Mutations in a minibinder against CapF C-terminal domain-containing protein

The starting design is a 69-residue minibinder with three helices, set against the capsular polysaccharide assembling protein CapF C-terminal domain-containing protein from a Deltaproteobacteria bacterium. All structures here are modeled, and every binding outcome is a prediction from those models, not a measurement.

Target sequence, possibly one domain of the protein: MRGVSVRPVQTFTDPRGVLEKLHPEPVLGEVYLVRVAPGASRGHHLHRRMGEWFTAISGRGVLGLFAPETGELEHLPLHGARVYVPPGVAHALFAEVGDAPWVVLACAEGGHDPEDVERVVVPGPGGEGW

Starting binder sequence: QITPEEFFESLKSIISKLKSKKRKEKVYKAYAKHLIKKIKKAKTPEEKKALRKLRKMMKKLYRKIKKKK

The binder sits mainly on the target's stretch from Phe66 to Gly71 and its tail from Glu118 to Trp130. Helices 1 and 2 contact both regions, while helix 3 and the binder's N-terminal loop help them surround target Trp130. Each mutant is built on and compared with the template, meaning the best design so far.

Q1S, at the binder's N-terminus, increases predicted affinity. Gln1 only rests against target Trp130. Ser1 keeps that contact, hydrogen bonds to the Trp130 backbone and pairs its own backbone with that of target Ser41. Binder Ile2 also gains a backbone hydrogen bond with target Gly129, and binder Pro4 meets Trp130. The shorter side chain may let the loop settle closer. This mutant becomes the template.

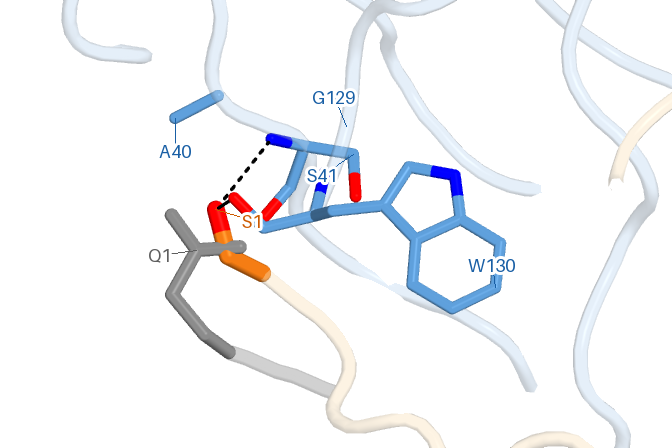
Q1S is shown with the old side chain in gray, the new one in orange, and target Ala40, Ser41, Gly129 and Trp130 in blue. Throughout, dashed lines are the polar contacts of just the one model drawn; the description keeps to bonds found in a majority of the models.

With S10D in helix 1, predicted affinity decreases sharply. Ser10 lies against target Val121 and hydrogen bonds to its backbone, whereas the mutant cannot be placed reliably on the target. Aspartate is larger, charged and normally unable to donate a side-chain hydrogen bond, any of which could spoil so close a fit.

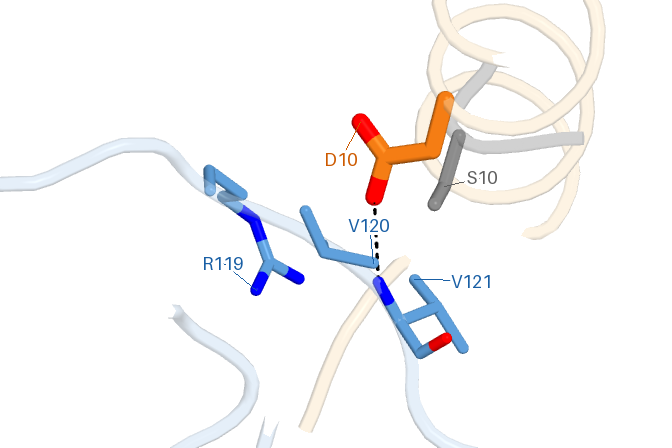
S10D is shown beside target Arg119, Val120 and Val121.

T3V, in the N-terminal loop, brings a large decrease in predicted affinity. Thr3 only grazes target Trp130, and Val3 makes no lasting contact, while binder Ser1 loses its hold on target Ser41 and Trp130. The direct contacts explain little, though the threonine hydroxyl might help cap the start of helix 1, which valine cannot do.

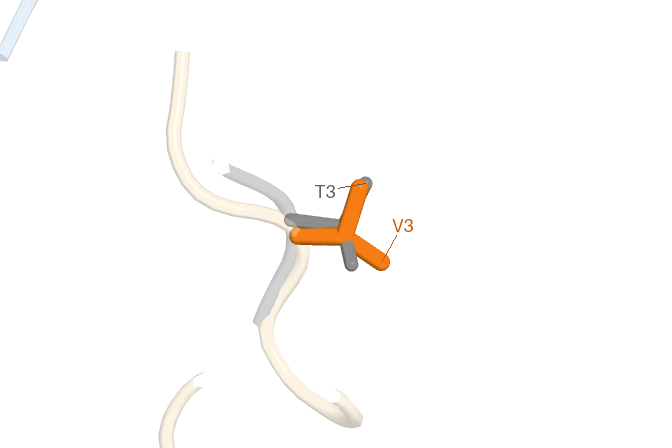
T3V is shown with no target residue close enough to draw.

Predicted affinity is about the same after R23H in helix 2. Like arginine, His23 hydrogen bonds to the backbone of target Glu69 and leans on Thr70, apparently filling the same role. The Ser1 contacts disappear, while binder Ile2 and Lys38 gain hydrogen bonds to target Trp130 and Gly127, respectively. The template keeps Arg23.

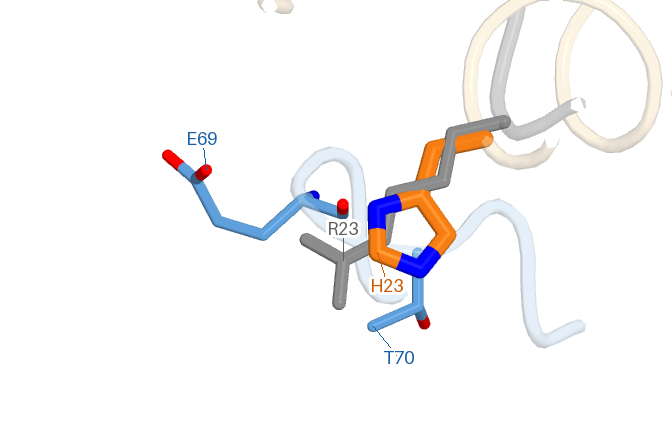
R23H appears next to target Glu69 and Thr70.

The helix 2 mutation Y31I decreases predicted affinity greatly. Tyr31 bridges both target regions, packing against Phe66, Val121 and Pro123 and hydrogen bonding to the Val121 backbone. With isoleucine, the model finds no dependable binding arrangement. Hydrophobicity alone seems insufficient without tyrosine's reach, ring and hydroxyl.

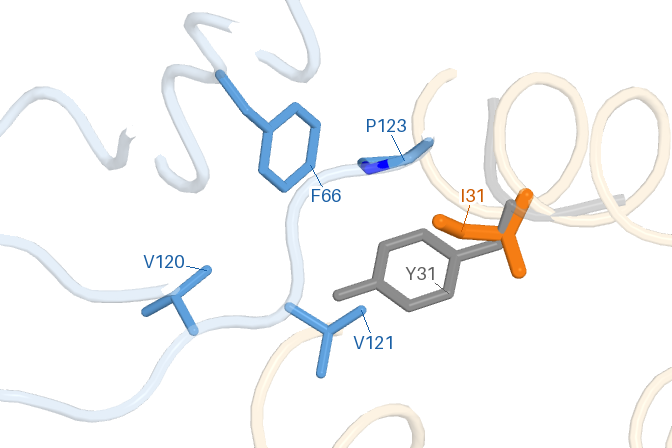
Y31I is overlaid on the template's pose, with target Phe66, Val121 and Pro123.

E6T, in helix 1, leaves predicted affinity essentially unchanged. Glu6 forms a salt bridge with target Arg119, while Thr6 merely brushes target Val121, so the bridge appears dispensable. The Ser1 contacts vanish here too, which suggests that their loss alone need not be costly. The mutation is not carried forward.

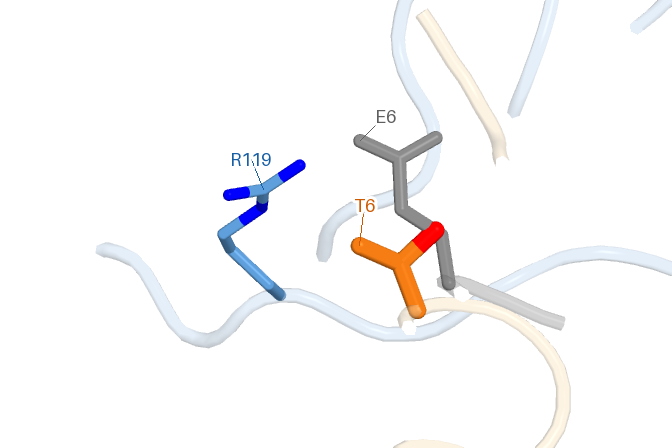
E6T is drawn with target Arg119.

Y31K in helix 2 produces a steep decrease in predicted affinity. The tyrosine's contacts with target Phe66, Val121 and Pro123 give way to an uncertain placement of the binder. Lysine is long and can donate hydrogen bonds, but it brings charge to a nonpolar patch and, like isoleucine, lacks the flat ring this site probably needs.

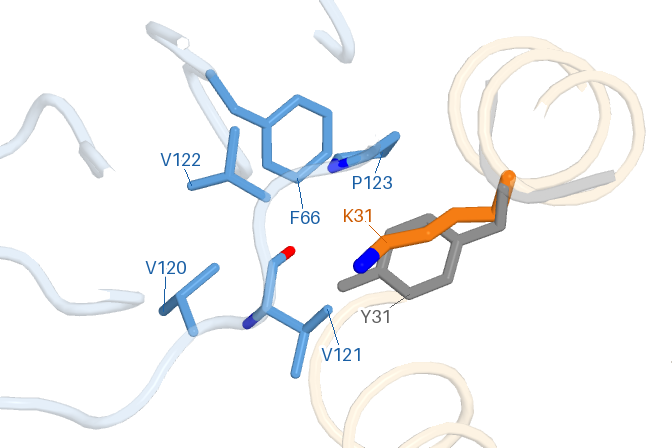
Y31K is superimposed on the template's pose near target Phe66, Val121 and Pro123.

For S10P in helix 1, predicted affinity decreases markedly. No credible complex emerges to compare with serine's fit against target Val121. Proline removes the hydroxyl and tends to distort helices. Together with the aspartate result, this points to a need for a small hydrogen bond donor.

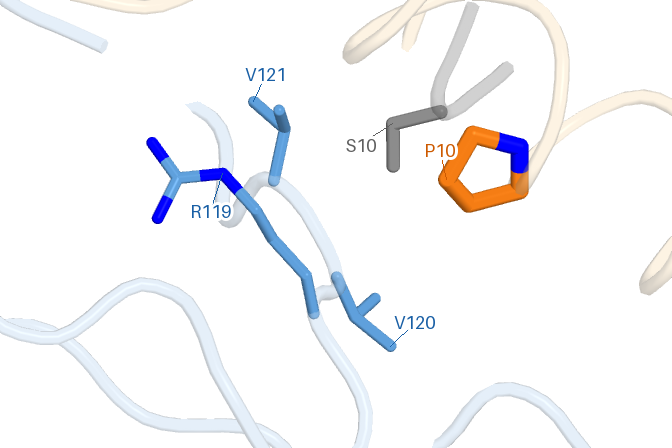
S10P appears alongside target Arg119, Val120 and Val121.

F7R, also in helix 1, strongly decreases predicted affinity. Phe7 nestles against target Val121 and Trp130, but the arginine mutant has no well-defined position on the target. A likely cause is the cost of burying a charged group where a nonpolar ring fits.

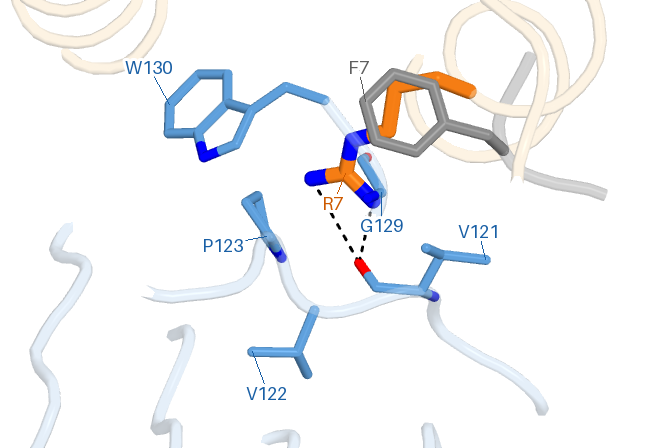
F7R is shown among target Val121, Pro123, Gly129 and Trp130.

Reversing a charge in helix 2 with K38E causes a large decrease in predicted affinity. Lys38 lies along target Gly127 and Trp130, whereas Glu38 scarcely reaches target Gly126, and the Ser1 contacts are lost. Glutamate offers less hydrocarbon to cover the tryptophan, and its charge may suit the acidic tail poorly.

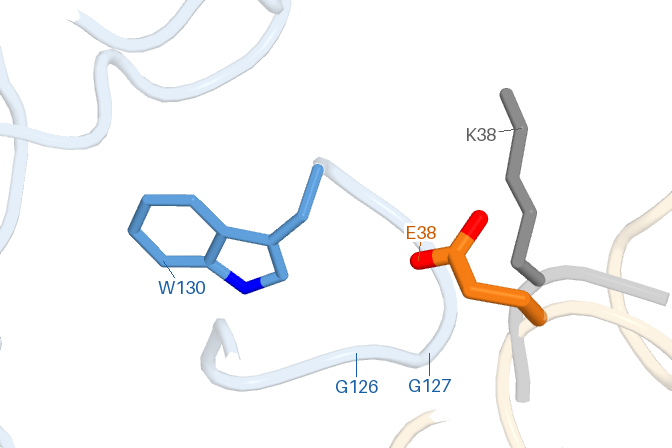
K38E is drawn near target Gly126, Gly127 and Trp130.

Predicted affinity decreases with A30G in helix 2. Ala30 lightly touches target Leu73 and Pro123. Gly30 retains only the faint Pro123 contact, and binder Ser1 disengages. Losing the methyl group may loosen the fit, and glycine's flexibility may also destabilize the helix.

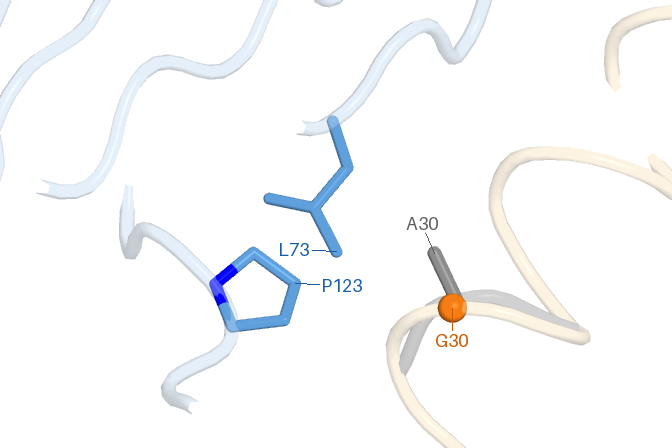
A30G is shown with target Leu73 and Pro123.

R23Q in helix 2 decreases predicted affinity by a wide margin. Gln23 preserves the hydrogen bond to the backbone of target Glu69 but no longer rests on Thr70. Binder Lys26 meets that threonine instead, and the Ser1 contacts go. Since histidine keeps both of arginine's interactions and is tolerated, packing from this position may matter more than charge.

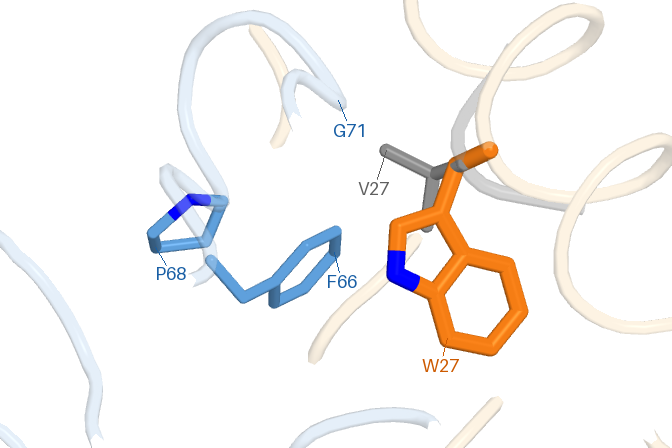
V27W is overlaid on the template's pose, with target Phe66, Pro68 and Gly71.



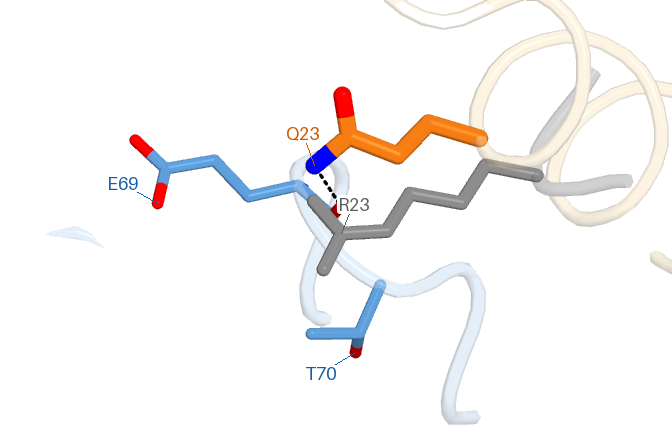
R23Q appears beside target Glu69 and Thr70.

The mutant that comes just before R23Q in the series, V27W in helix 2, also shows a severe decrease in predicted affinity. Val27 fits against target Phe66, and tryptophan leaves the binder without a trustworthy placement. The bulky ring probably cannot fit the space that valine fills.

K41N, further along helix 2, decreases predicted affinity. Binder Lys41 skims target Gly126 and Glu128, and Asn41 is similarly marginal beside target Gly127 and Glu128. The Ser1 contacts are lost as well. These changes give no clear explanation, although positive charge near Glu128 could be useful.

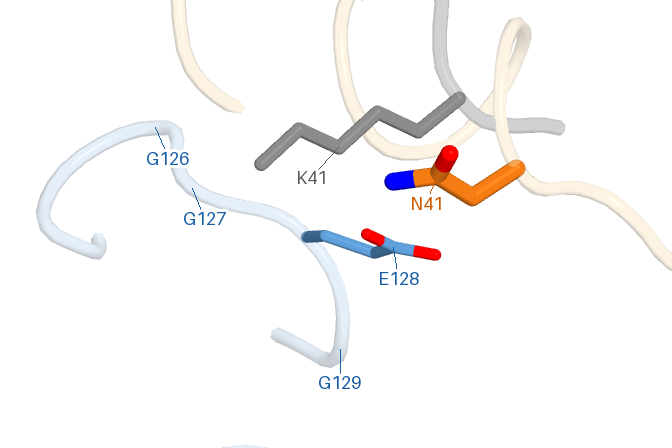
K41N is shown near target Gly126, Gly127, Glu128 and Gly129.

With K17N in helix 1, predicted affinity holds roughly steady. Lys17 forms a salt bridge with target Glu118, and Asn17 has no persistent partner. The ion pair seems to add little, perhaps because water competes for both charges. Lys17 stays in the template.

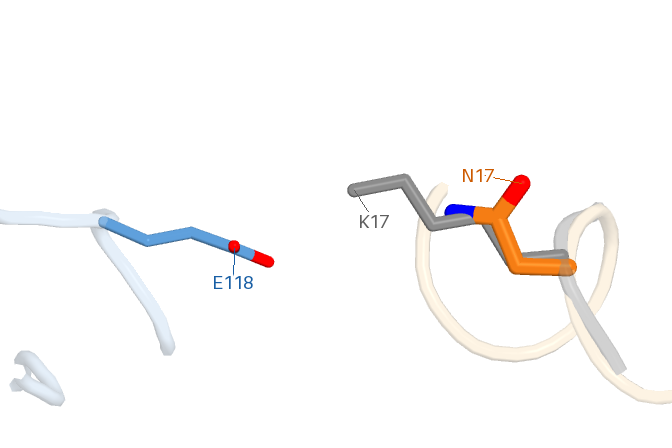
K17N is drawn with target Glu118.

A large decrease in predicted affinity follows K37R in helix 2. Both side chains lie against target Gly126, but only lysine hydrogen bonds to the backbone of target Pro125. The mutant also lacks the Ser1 contacts. Because charge is conserved, the geometry of lysine's compact amino group is the likelier requirement.

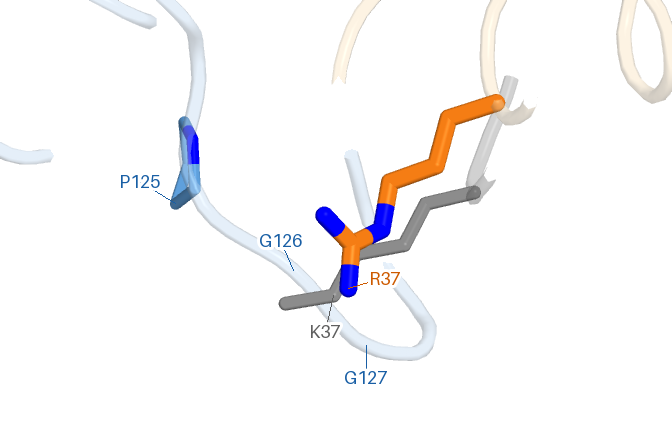
K37R appears with target Pro125, Gly126 and Gly127.

I14P in helix 1 decreases predicted affinity drastically. Ile14 covers target Phe66 and Pro68, while the proline mutant yields no reliable bound structure. Proline probably both shrinks this hydrophobic contact and disrupts the helix that presents it.

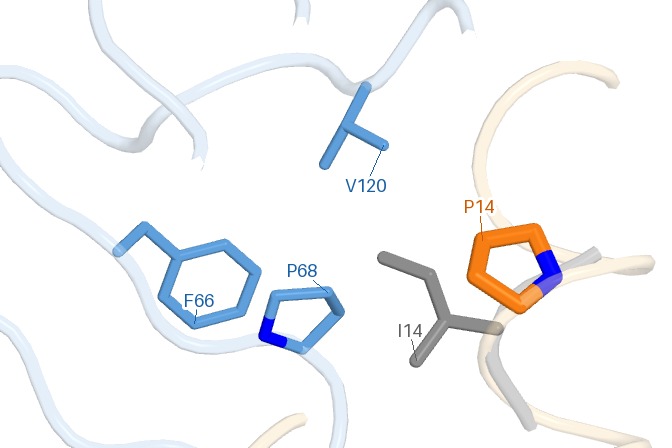
I14P is laid onto the template's pose beside target Phe66, Pro68 and Val120.

With H34W in helix 2, predicted affinity increases. His34 contacts target Pro123, Gly124 and Trp130, with hydrogen bonds to the Gly124 backbone and to Trp130. Trp34 retains the packing, extends it to target Phe94 and Gly129, and hydrogen bonds instead to the backbone of target Gly126 and Glu128. Binder Lys41 also settles against target Gly127. The broader ring seems to fill the bend in the tail well enough to outweigh the contacts lost between binder Ile2, Pro4 and Phe7 and target Gly129, Trp130 and Val121, respectively. H34W joins Q1S in the template.

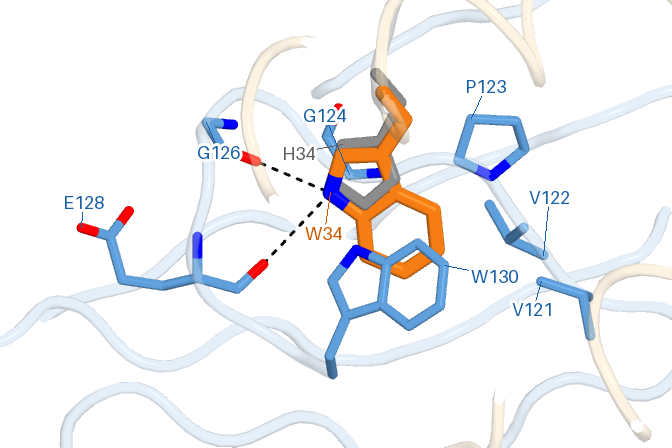
H34W is shown among target Pro123, Gly124, Gly126, Glu128 and Trp130.

K38W, a turn further along helix 2, sharply decreases predicted affinity. Lys38 rests on target Trp130, but Trp38 finds no stable contact. Binder Ile2 and Leu35 also come away from Trp130, and Ser1 loses its hydrogen bond there. The bulky ring may disturb the enclosure around that residue, which neither tryptophan nor glutamate at position 38 reaches as lysine does.

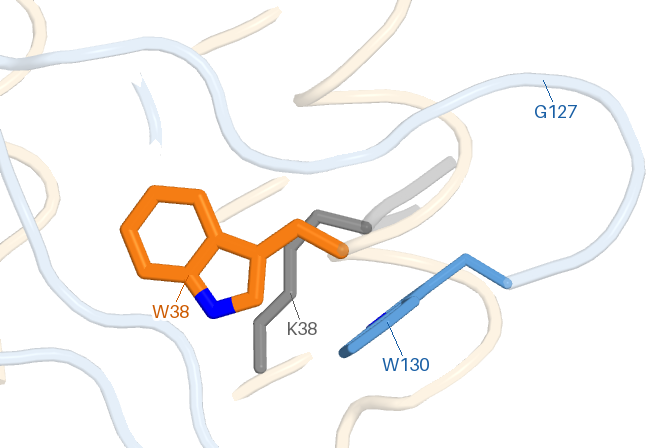
K38W is drawn beside target Gly127 and Trp130.

The best design overall carries Q1S and H34W. Its predicted affinity is far higher than that of the starting design, and its interface is modeled with confidence.

Final binder sequence: SITPEEFFESLKSIISKLKSKKRKEKVYKAYAKWLIKKIKKAKTPEEKKALRKLRKMMKKLYRKIKKKK

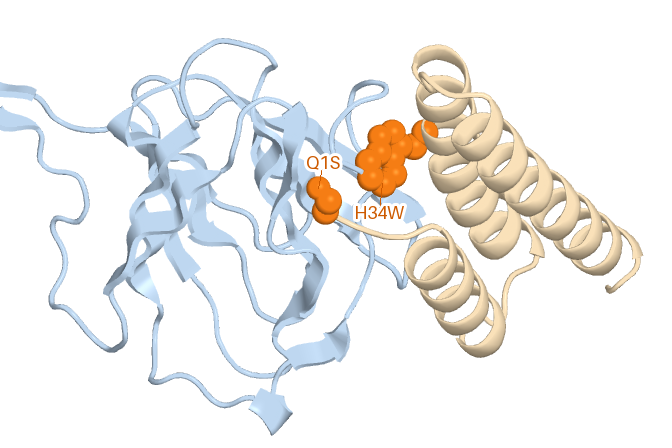
The final complex shows the target in pale blue and the binder in pale orange, with the Q1S and H34W side chains as orange spheres.

The predictions favor a binder that encloses target Trp130, covers the nonpolar surface of target Phe66, Val121 and Pro123, and hydrogen bonds to the backbone of the glycine-rich tail. On the binder, that means aromatic rings at Phe7, Tyr31 and Trp34, branched hydrophobic side chains at Ile14 and Val27, and small polar ones at Ser1 and Ser10. Lysine is preferred at 37 for hydrogen bonding, at 38 for packing and at 41 possibly for charge. Position 23 accepts arginine or histidine, both of which reach target Thr70. Binder Thr3 and Ala30 are worth keeping despite their faint contacts, whereas the salt bridges from Glu6 and Lys17 can each be given up with little predicted effect.

The predictions disfavor charge at binder positions 7, 10 and 31, loss of the ring at 31, tryptophan at 27 or 38, an acid at 38, and proline or glycine at the helical positions tested. Even a conservative exchange such as K37R can be costly in the models when it gives up a hydrogen bond to the target's backbone.